# Minibinder variants against a DUF2185 domain-containing protein

Target, a DUF2185 domain-containing protein from Pseudomonadota: MEKWTFPDPPNVAVFLDRGIVTRGDWIAYVSHDDDDGAWQFHTSETGPVDEGDAMIVSLQSVLRRDESLLALADLPEGWHAWRTSKSSPWQRAKSRPASSNDNE

Starting binder: GLTMRELIELIKRMLKEAFAKKGLNYADALTDIIDASQKAGEDDVYLEFSPSPENIRSFVDLYEAVLAQ

Co-folded model of the target and the binder:
């Protein structure tokens, strides 16, 4: 019964904070980047990280870890989403400032 | 130290530069690497990253190996 609802294919490469995999940290922030269409998945951590903490994984593997991300399948390029806890609903807004520059 | 956002932006810039020298879109190239790994039997594929020239070059080399038939 699995229907893929993202516009990207399941094996698209996306960026992930390794704490989500190694520590089980919950996903607090998602970006669908304007400049290259990339997805990023972050924890609630805002401080410095180790240079090896970024991972590239399939989008499918991230969704297996957190099905709440299905609510973000329609998040447009140039938008981002956040929540204040694992059980909180996602909030979303247009990211600044990339493709919104004057006379692109 | 870098935040995660800063780290990813640095990595993206380095990958974009490296793959653009080959006339390739970096995001498509990474996706092809993941796809090839999954077809070779790696169901949960992930690629660990660091912003070093050696690590970035290894992704370009891996992509070129994937194209070898």
């Amino acid at each position: 019964m699995e229907k893929w609802t993202f516009p990207d294919p399941p094996n698209v490469a996306v960026f992930l904070d390794r704490g989500i995999v190694t520590r089980g940290d919950w996903i607090a922030y998602v970006s669908h980047d304007d400049d290259d269409g990339a997805w990023q998945f972050h924890t609630s951590e805002t401080g410095p990280v180790d240079e090896g903490d970024a991972m590239i994984v399939s989008l499918q593997s991230v969704l297996r870890r957190d099905e709440s991300l299905l609510a973000l399948a329609d998040l447009p390029e140039g938008w981002h989403a956040w929540r204040t806890s694992k059980s909180s609903p996602w909030q979303r807004a247009k990211s600044r400032p990339a493709s919104s520059n004057d006379n692109e | 130290g870098l935040t995660m956002r800063e780290l990813i932006e640095l990595i993206k810039r380095m990958l974009k530069e490296a793959f653009a020298k080959k006339g390739l879109n970096y995001a498509d190239a990474l996706t092809d690497i993941i796809d090839a790994s999954q077809k070779a039997g790696e169901d949960d594929v992930y690629l660990e990253f660091s912003p070093s020239p050696e690590n970035i070059r290894s992704f370009v080399d891996l992509y070129e190996a994937v194209l070898a038939q």

All structures and outcomes here were computed by a predictive model, and none was confirmed by experiment.

1. The mutant A27L with S37F ranked higher than the starting binder and became the incumbent. In helix 2, A27 had made no steady contact, whereas the longer leucine reached target A13 and A38. Position 37 stayed off the target as either residue. Added nonpolar packing by L27 was a plausible reason for the gain, though neither change was tested alone.

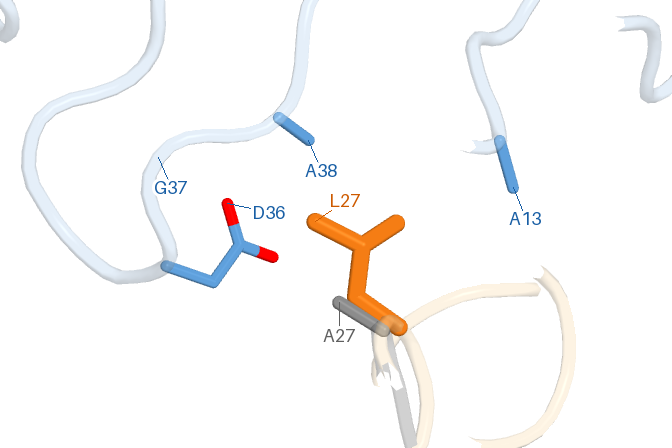
A27L beside target A13, D36, G37 and A38, with the old side chain gray, the new one orange and target residues blue. These views use one predicted model apiece and draw its polar contacts as dashes; the text follows the consensus of the predictions, so the two can differ.

2. L2V with I8W ranked lower than the incumbent and was dropped. Loop position 2 kept its backbone hydrogen bond to target V49. In helix 1, I8 had rested on target F15 and Q40; tryptophan kept the first but traded the second for target A54, M55 and I56. The large ring may have fitted this space less well despite its wider reach.

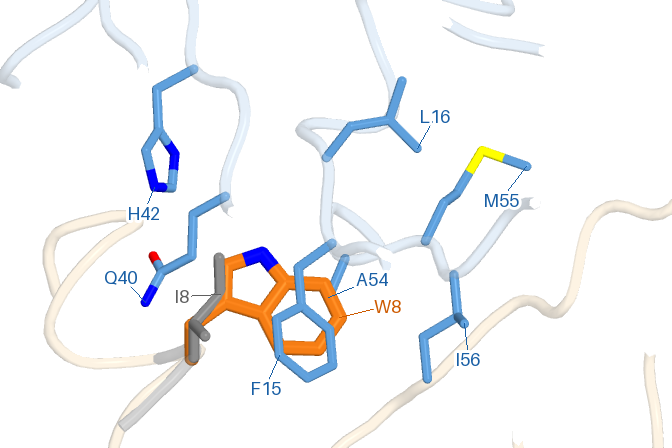
I8W among target F15, Q40, A54, M55 and I56.

3. Q38N with F49Y was predicted to bind more weakly. The binder's loop residue F49 had lain against target I56 and shared a backbone hydrogen bond with target A54. Tyrosine held neither contact, suggesting that its hydroxyl was hard to accommodate on this nonpolar patch. Position 38, in helix 2, only grazed the target before and after.

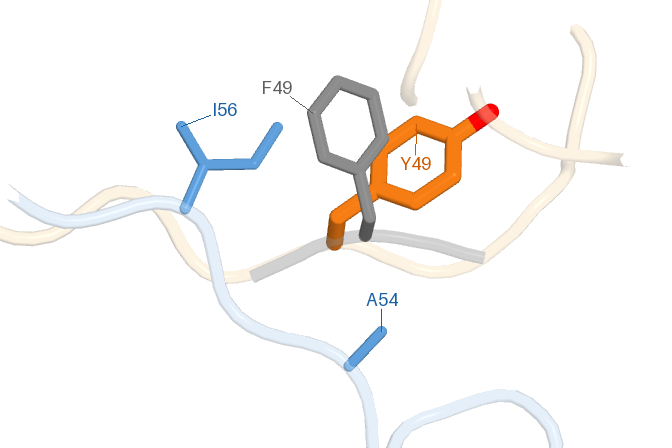
F49Y next to target A54 and I56.

4. Y26L with D43K was predicted to be helpful, and both changes were carried forward. Y26, in helix 2, had touched target F15 and hydrogen-bonded to target D36, while leucine made no lasting contact. Loop position 43 stayed at the fringe of target R64. These contacts did not explain the gain, but the binder may have seated better overall: its E9, L30 and F59 gained contacts with target Q40, F15 and I56, respectively.

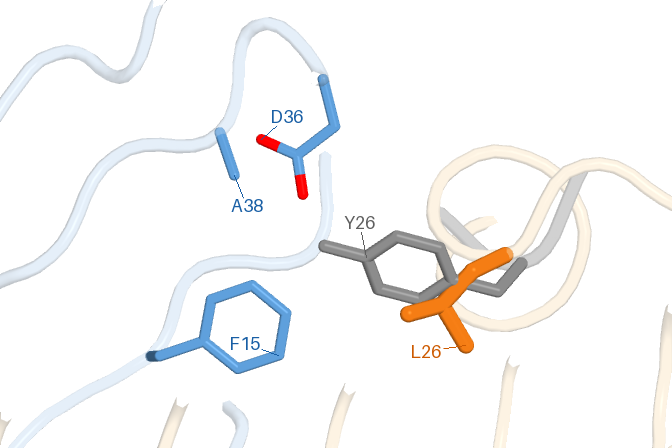
Y26L near target F15, D36 and A38.

5. M4Y with L30K ranked far worse. M4, in helix 1, had nestled among target D17, H42, V49, D53 and A54, of which tyrosine kept only D17 and V49. In helix 2, K30 exchanged the leucine's packing on target F15 and I56 for contact with target V12 and hydrogen bonds to the target backbone. The new polar bonds apparently did not repay the lost hydrophobic packing.

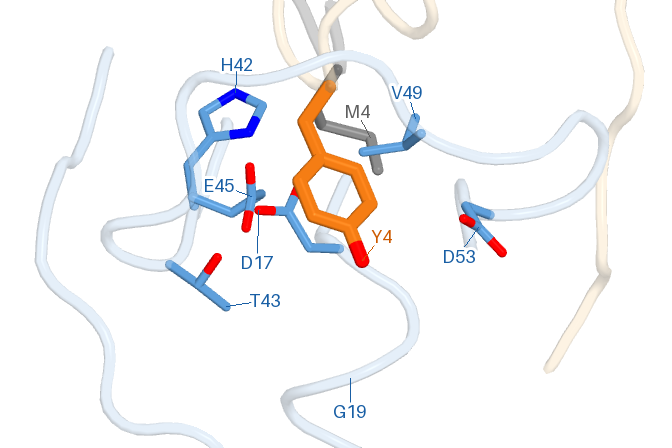
M4Y among target D17, H42, V49 and D53.

6. With L27F and P51A, the binder was far less likely to bind, by the model. L27 had covered target V12, A13 and A38, but phenylalanine shifted toward target F15 and D36, and the binder's T31 lost its hydrogen bond to the backbone of target A13. In the loop, A51 replaced the proline's packing on target E51 with a backbone hydrogen bond. The bulkier ring may have displaced helix 2.

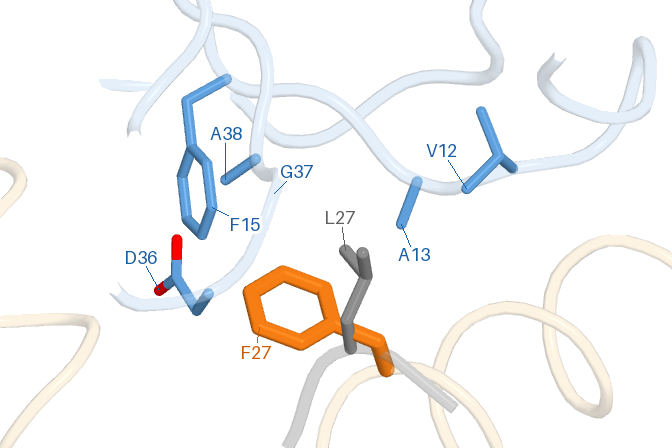
L27F beside target V12, A13, F15, D36 and A38.

7. L7A with F49Q ranked far lower. L7, in helix 1, had spanned target V49, E51 and A54, and alanine held none of them. Q49 preserved the backbone bond to target A54 and contact with target I56, but lost the ring's packing on target F15, A54 and M55. Both changes took hydrophobic cover from around target A54, a likely cost.

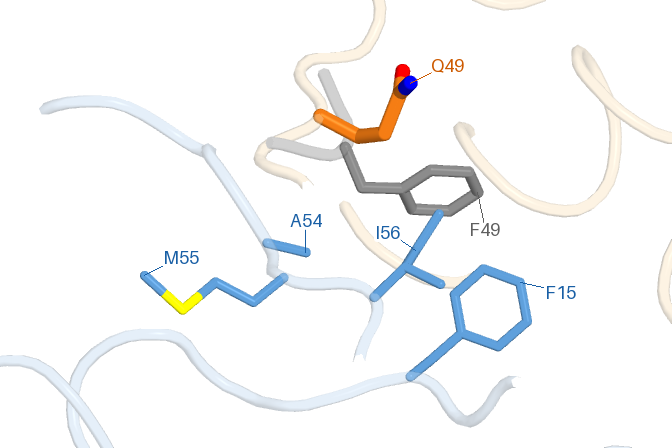
F49Q against target F15, A54, M55 and I56.

8. M4N with L27F was predicted to be very harmful. Asparagine hydrogen-bonded to target D17 but gave up the methionine's contacts with target H42, D53 and A54. F27 again left target V12 and A13. Both mutants containing F27 fell steeply, which cast suspicion on it, although each carried a second change.

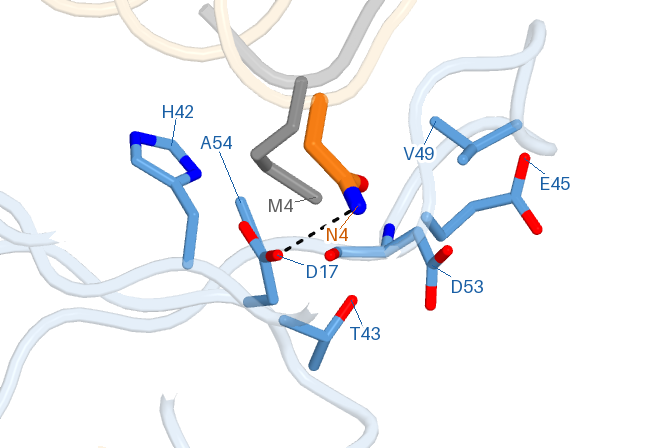
M4N among target D17, H42, V49, D53 and A54.

9. The pair K12F and I34R ranked far worse. K12, in helix 1, had lain on target F15 and formed salt bridges with target D33 and D36, while I34, in helix 2, had sat against target A13, V57 and S58. The model could not place this mutant reliably, so its contacts were unknown. Removing a paired charge or putting a charge into a packed site could each have been responsible.

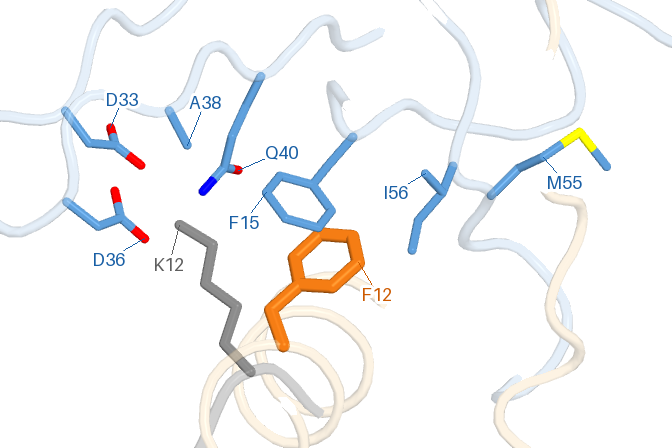
K12F, laid onto the earlier design's pose, near target F15, D33 and D36.

10. L2W with K12L was predicted to bind much more weakly. Position 2 again kept its backbone bond to target V49. L12 still touched target F15 but could not form the salt bridges to target D33 and D36, which suggested that the lysine's charge mattered beyond its packing.

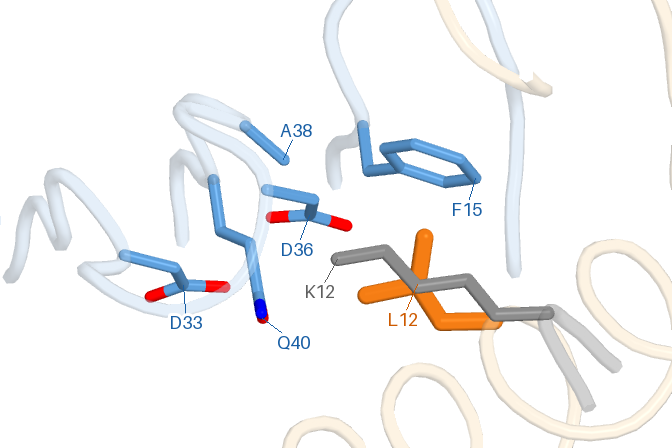
K12L beside target F15, D33 and D36.

11. K16R with P51R ranked lower. In helix 1, R16 turned a glancing contact with target D36 into a salt bridge, and R51 added a salt bridge and a backbone hydrogen bond to target E51. These gains did not account for the result. Exposed salt bridges often contribute little, and the mutant also lost the proline's rigidity and the packing of its L30 on target F15.

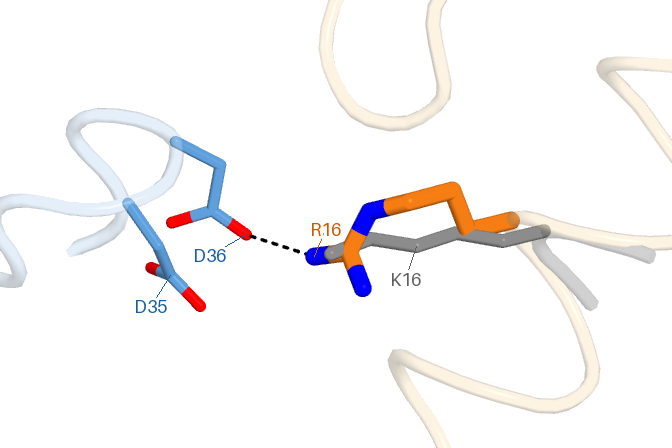
K16R next to target D35 and D36.

12. E48P with F49V was predicted to bind more tightly and became the incumbent. Loop position 48 only skimmed the target as either residue. The binder's new V49 no longer reached target F15, but kept the backbone bond to target A54 and the packing on target A54, M55 and I56. Binder L15 gained contact with target F15 as binder L30 lost it. Proline and a branched valine may have steadied the loop in an extended shape suited to backbone pairing.

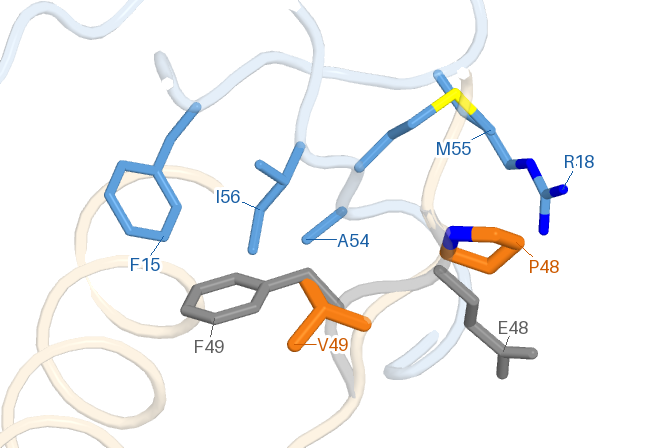
F49V and E48P beside target F15, R18, A54, M55 and I56.

13. Y46T with V49S ranked far lower than the new incumbent. The loop's Y46 had lain across target V21, M55 and V57 and hydrogen-bonded to target R65, whereas threonine merely brushed target M55. Serine at 49 lost both the packing and the backbone bond. The loop seemed to need hydrophobic bulk at one or both positions to stay on the target.

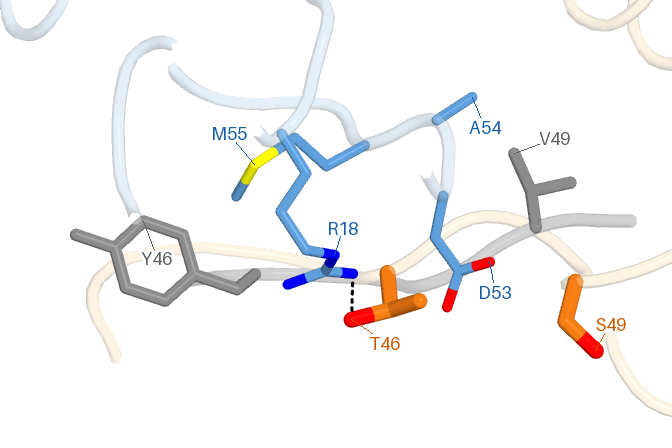
Y46T and V49S, with the old binder laid onto the new pose, near target R18, D53, A54 and M55.

14. L7G with P48K was predicted to be harmful. Glycine lost all the leucine's contacts, and the nearby binder M4 slipped off target H42 and D53. K48 formed a salt bridge with target D53 but also came close to the positive target R18. As in mutant 7, shortening L7 accompanied a decline, consistent with a need for its packing.

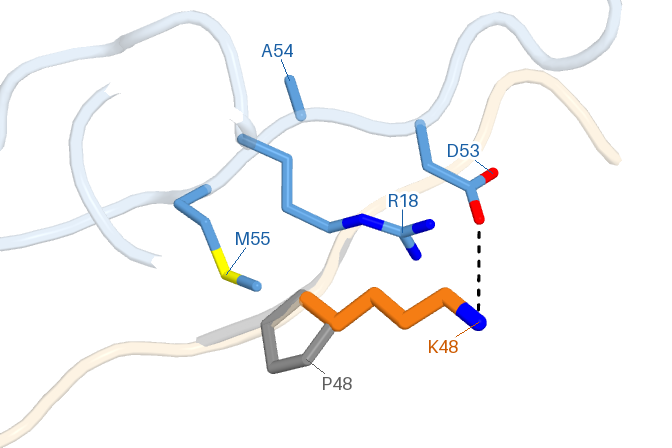
P48K near target R18, D53, A54 and M55.

15. The mutant I8Q with K12G was less likely to bind, by the model. Q8 stayed on target F15, reached target L16 and H42, and hydrogen-bonded to target D17. G12 lost the lysine's packing and its salt bridges to target D33, D35 and D36. That loss, perhaps with glycine loosening helix 1, probably outweighed anything the glutamine added.

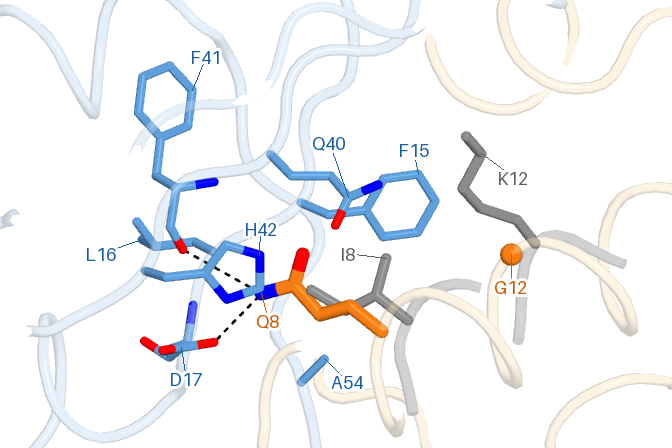
I8Q and K12G among target F15, L16, D17, Q40 and H42.

16. K12N with L47E ranked far worse. The loop's L47 had both packed against target I56 and paired with its backbone. No dependable arrangement of the complex emerged for the mutant, so new contacts could not be read. Plausibly, asparagine left the target's aspartates without a partner while glutamate brought charge to a nonpolar surface.

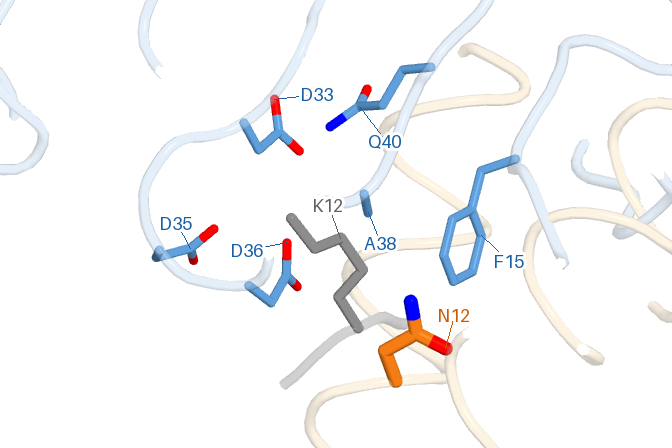
K12N, laid onto the earlier design's pose, near target F15, D33, D35 and D36.

17. D35A with V45P was predicted to be harmless, ranking about level with the incumbent, which was retained. The binder's D35, in helix 2, had hydrogen-bonded to target N11. Alanine could not, but binder Q38 picked up a bond to that residue, perhaps compensating. Loop position 45 remained in only marginal contact with target I56, V57 and S58.

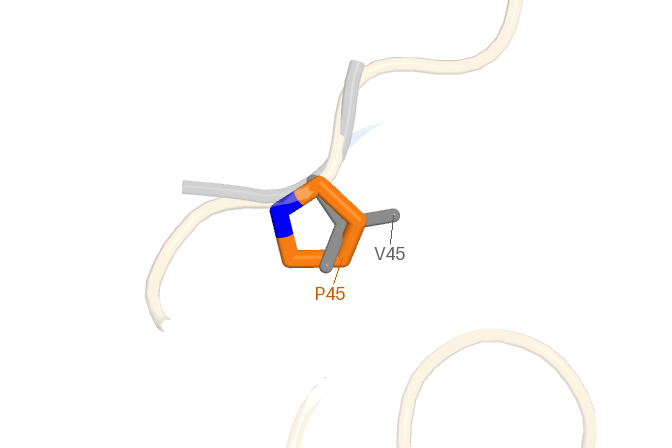
V45P, with no target residue close enough to be drawn.

18. I11G with P48G ranked lower. I11, in helix 1, had only skirted target F15 and A54, and position 48 stayed peripheral to target A54 and M55. Little direct contact was removed, yet binder L15 and L47 lost their packing on target F15 and I56, respectively. The glycines may have weakened the framework that held those side chains in place.

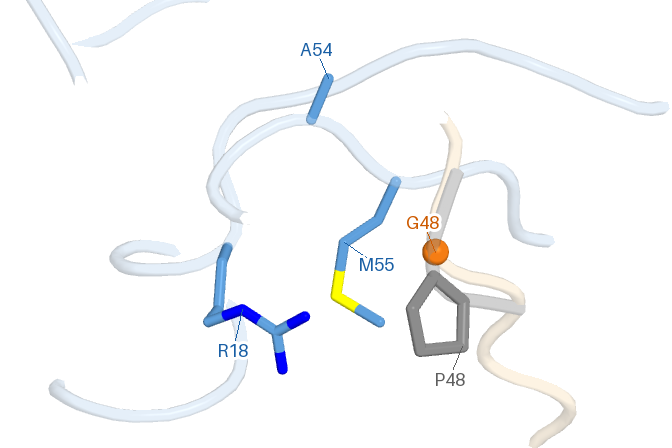
P48G near target R18, A54 and M55.

The best design overall was mutant 12, which carried Y26L, A27L, S37F, D43K, E48P and F49V. It ranked far higher than the starting binder, and its interface was predicted with confidence.

Its sequence: GLTMRELIELIKRMLKEAFAKKGLNLLDALTDIIDAFQKAGEKDVYLPVSPSPENIRSFVDLYEAVLAQ

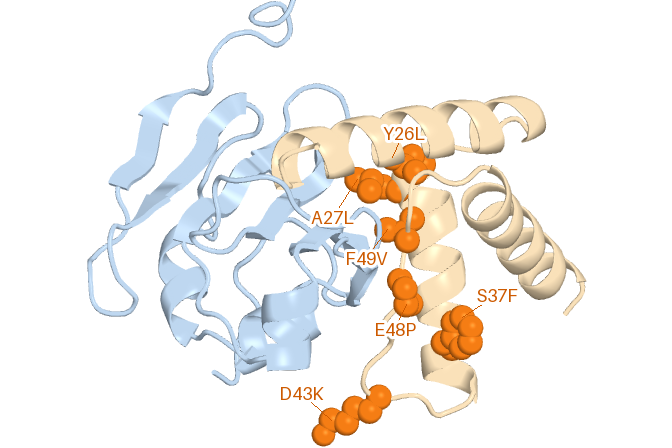
The whole final complex, with the target pale blue, the binder pale orange and side chains that differ from the start as orange spheres.

The predictions favored a binder that covered the target's nonpolar surface around A13, F15 and A54 to V57 with well-fitted hydrophobic side chains. Since changes came in pairs, the preferences at single positions were inferences. In helix 1, they were a flexible methionine at 4, aliphatic residues at 7 and 8, and a lysine at 12 to meet target D33, D35 and D36; every mutant lacking that lysine ranked lower. In helix 2, they were medium-sized aliphatic residues at 27, 30 and 34, with T31 bonding to the backbone of target A13. In the loop, the model preferred tyrosine at 46, proline at 48, and nonpolar residues at 47 and 49 whose backbones paired with target I56 and A54. Binder positions 35 and 45 appeared tolerant.

The predictions disfavored aromatic rings at binder positions 4, 8 and 27, polar or charged residues at 4, 30, 34, 47 and 49, and glycine in helix 1. Extra hydrogen bonds and salt bridges generally did not rescue mutants that had given up hydrophobic packing.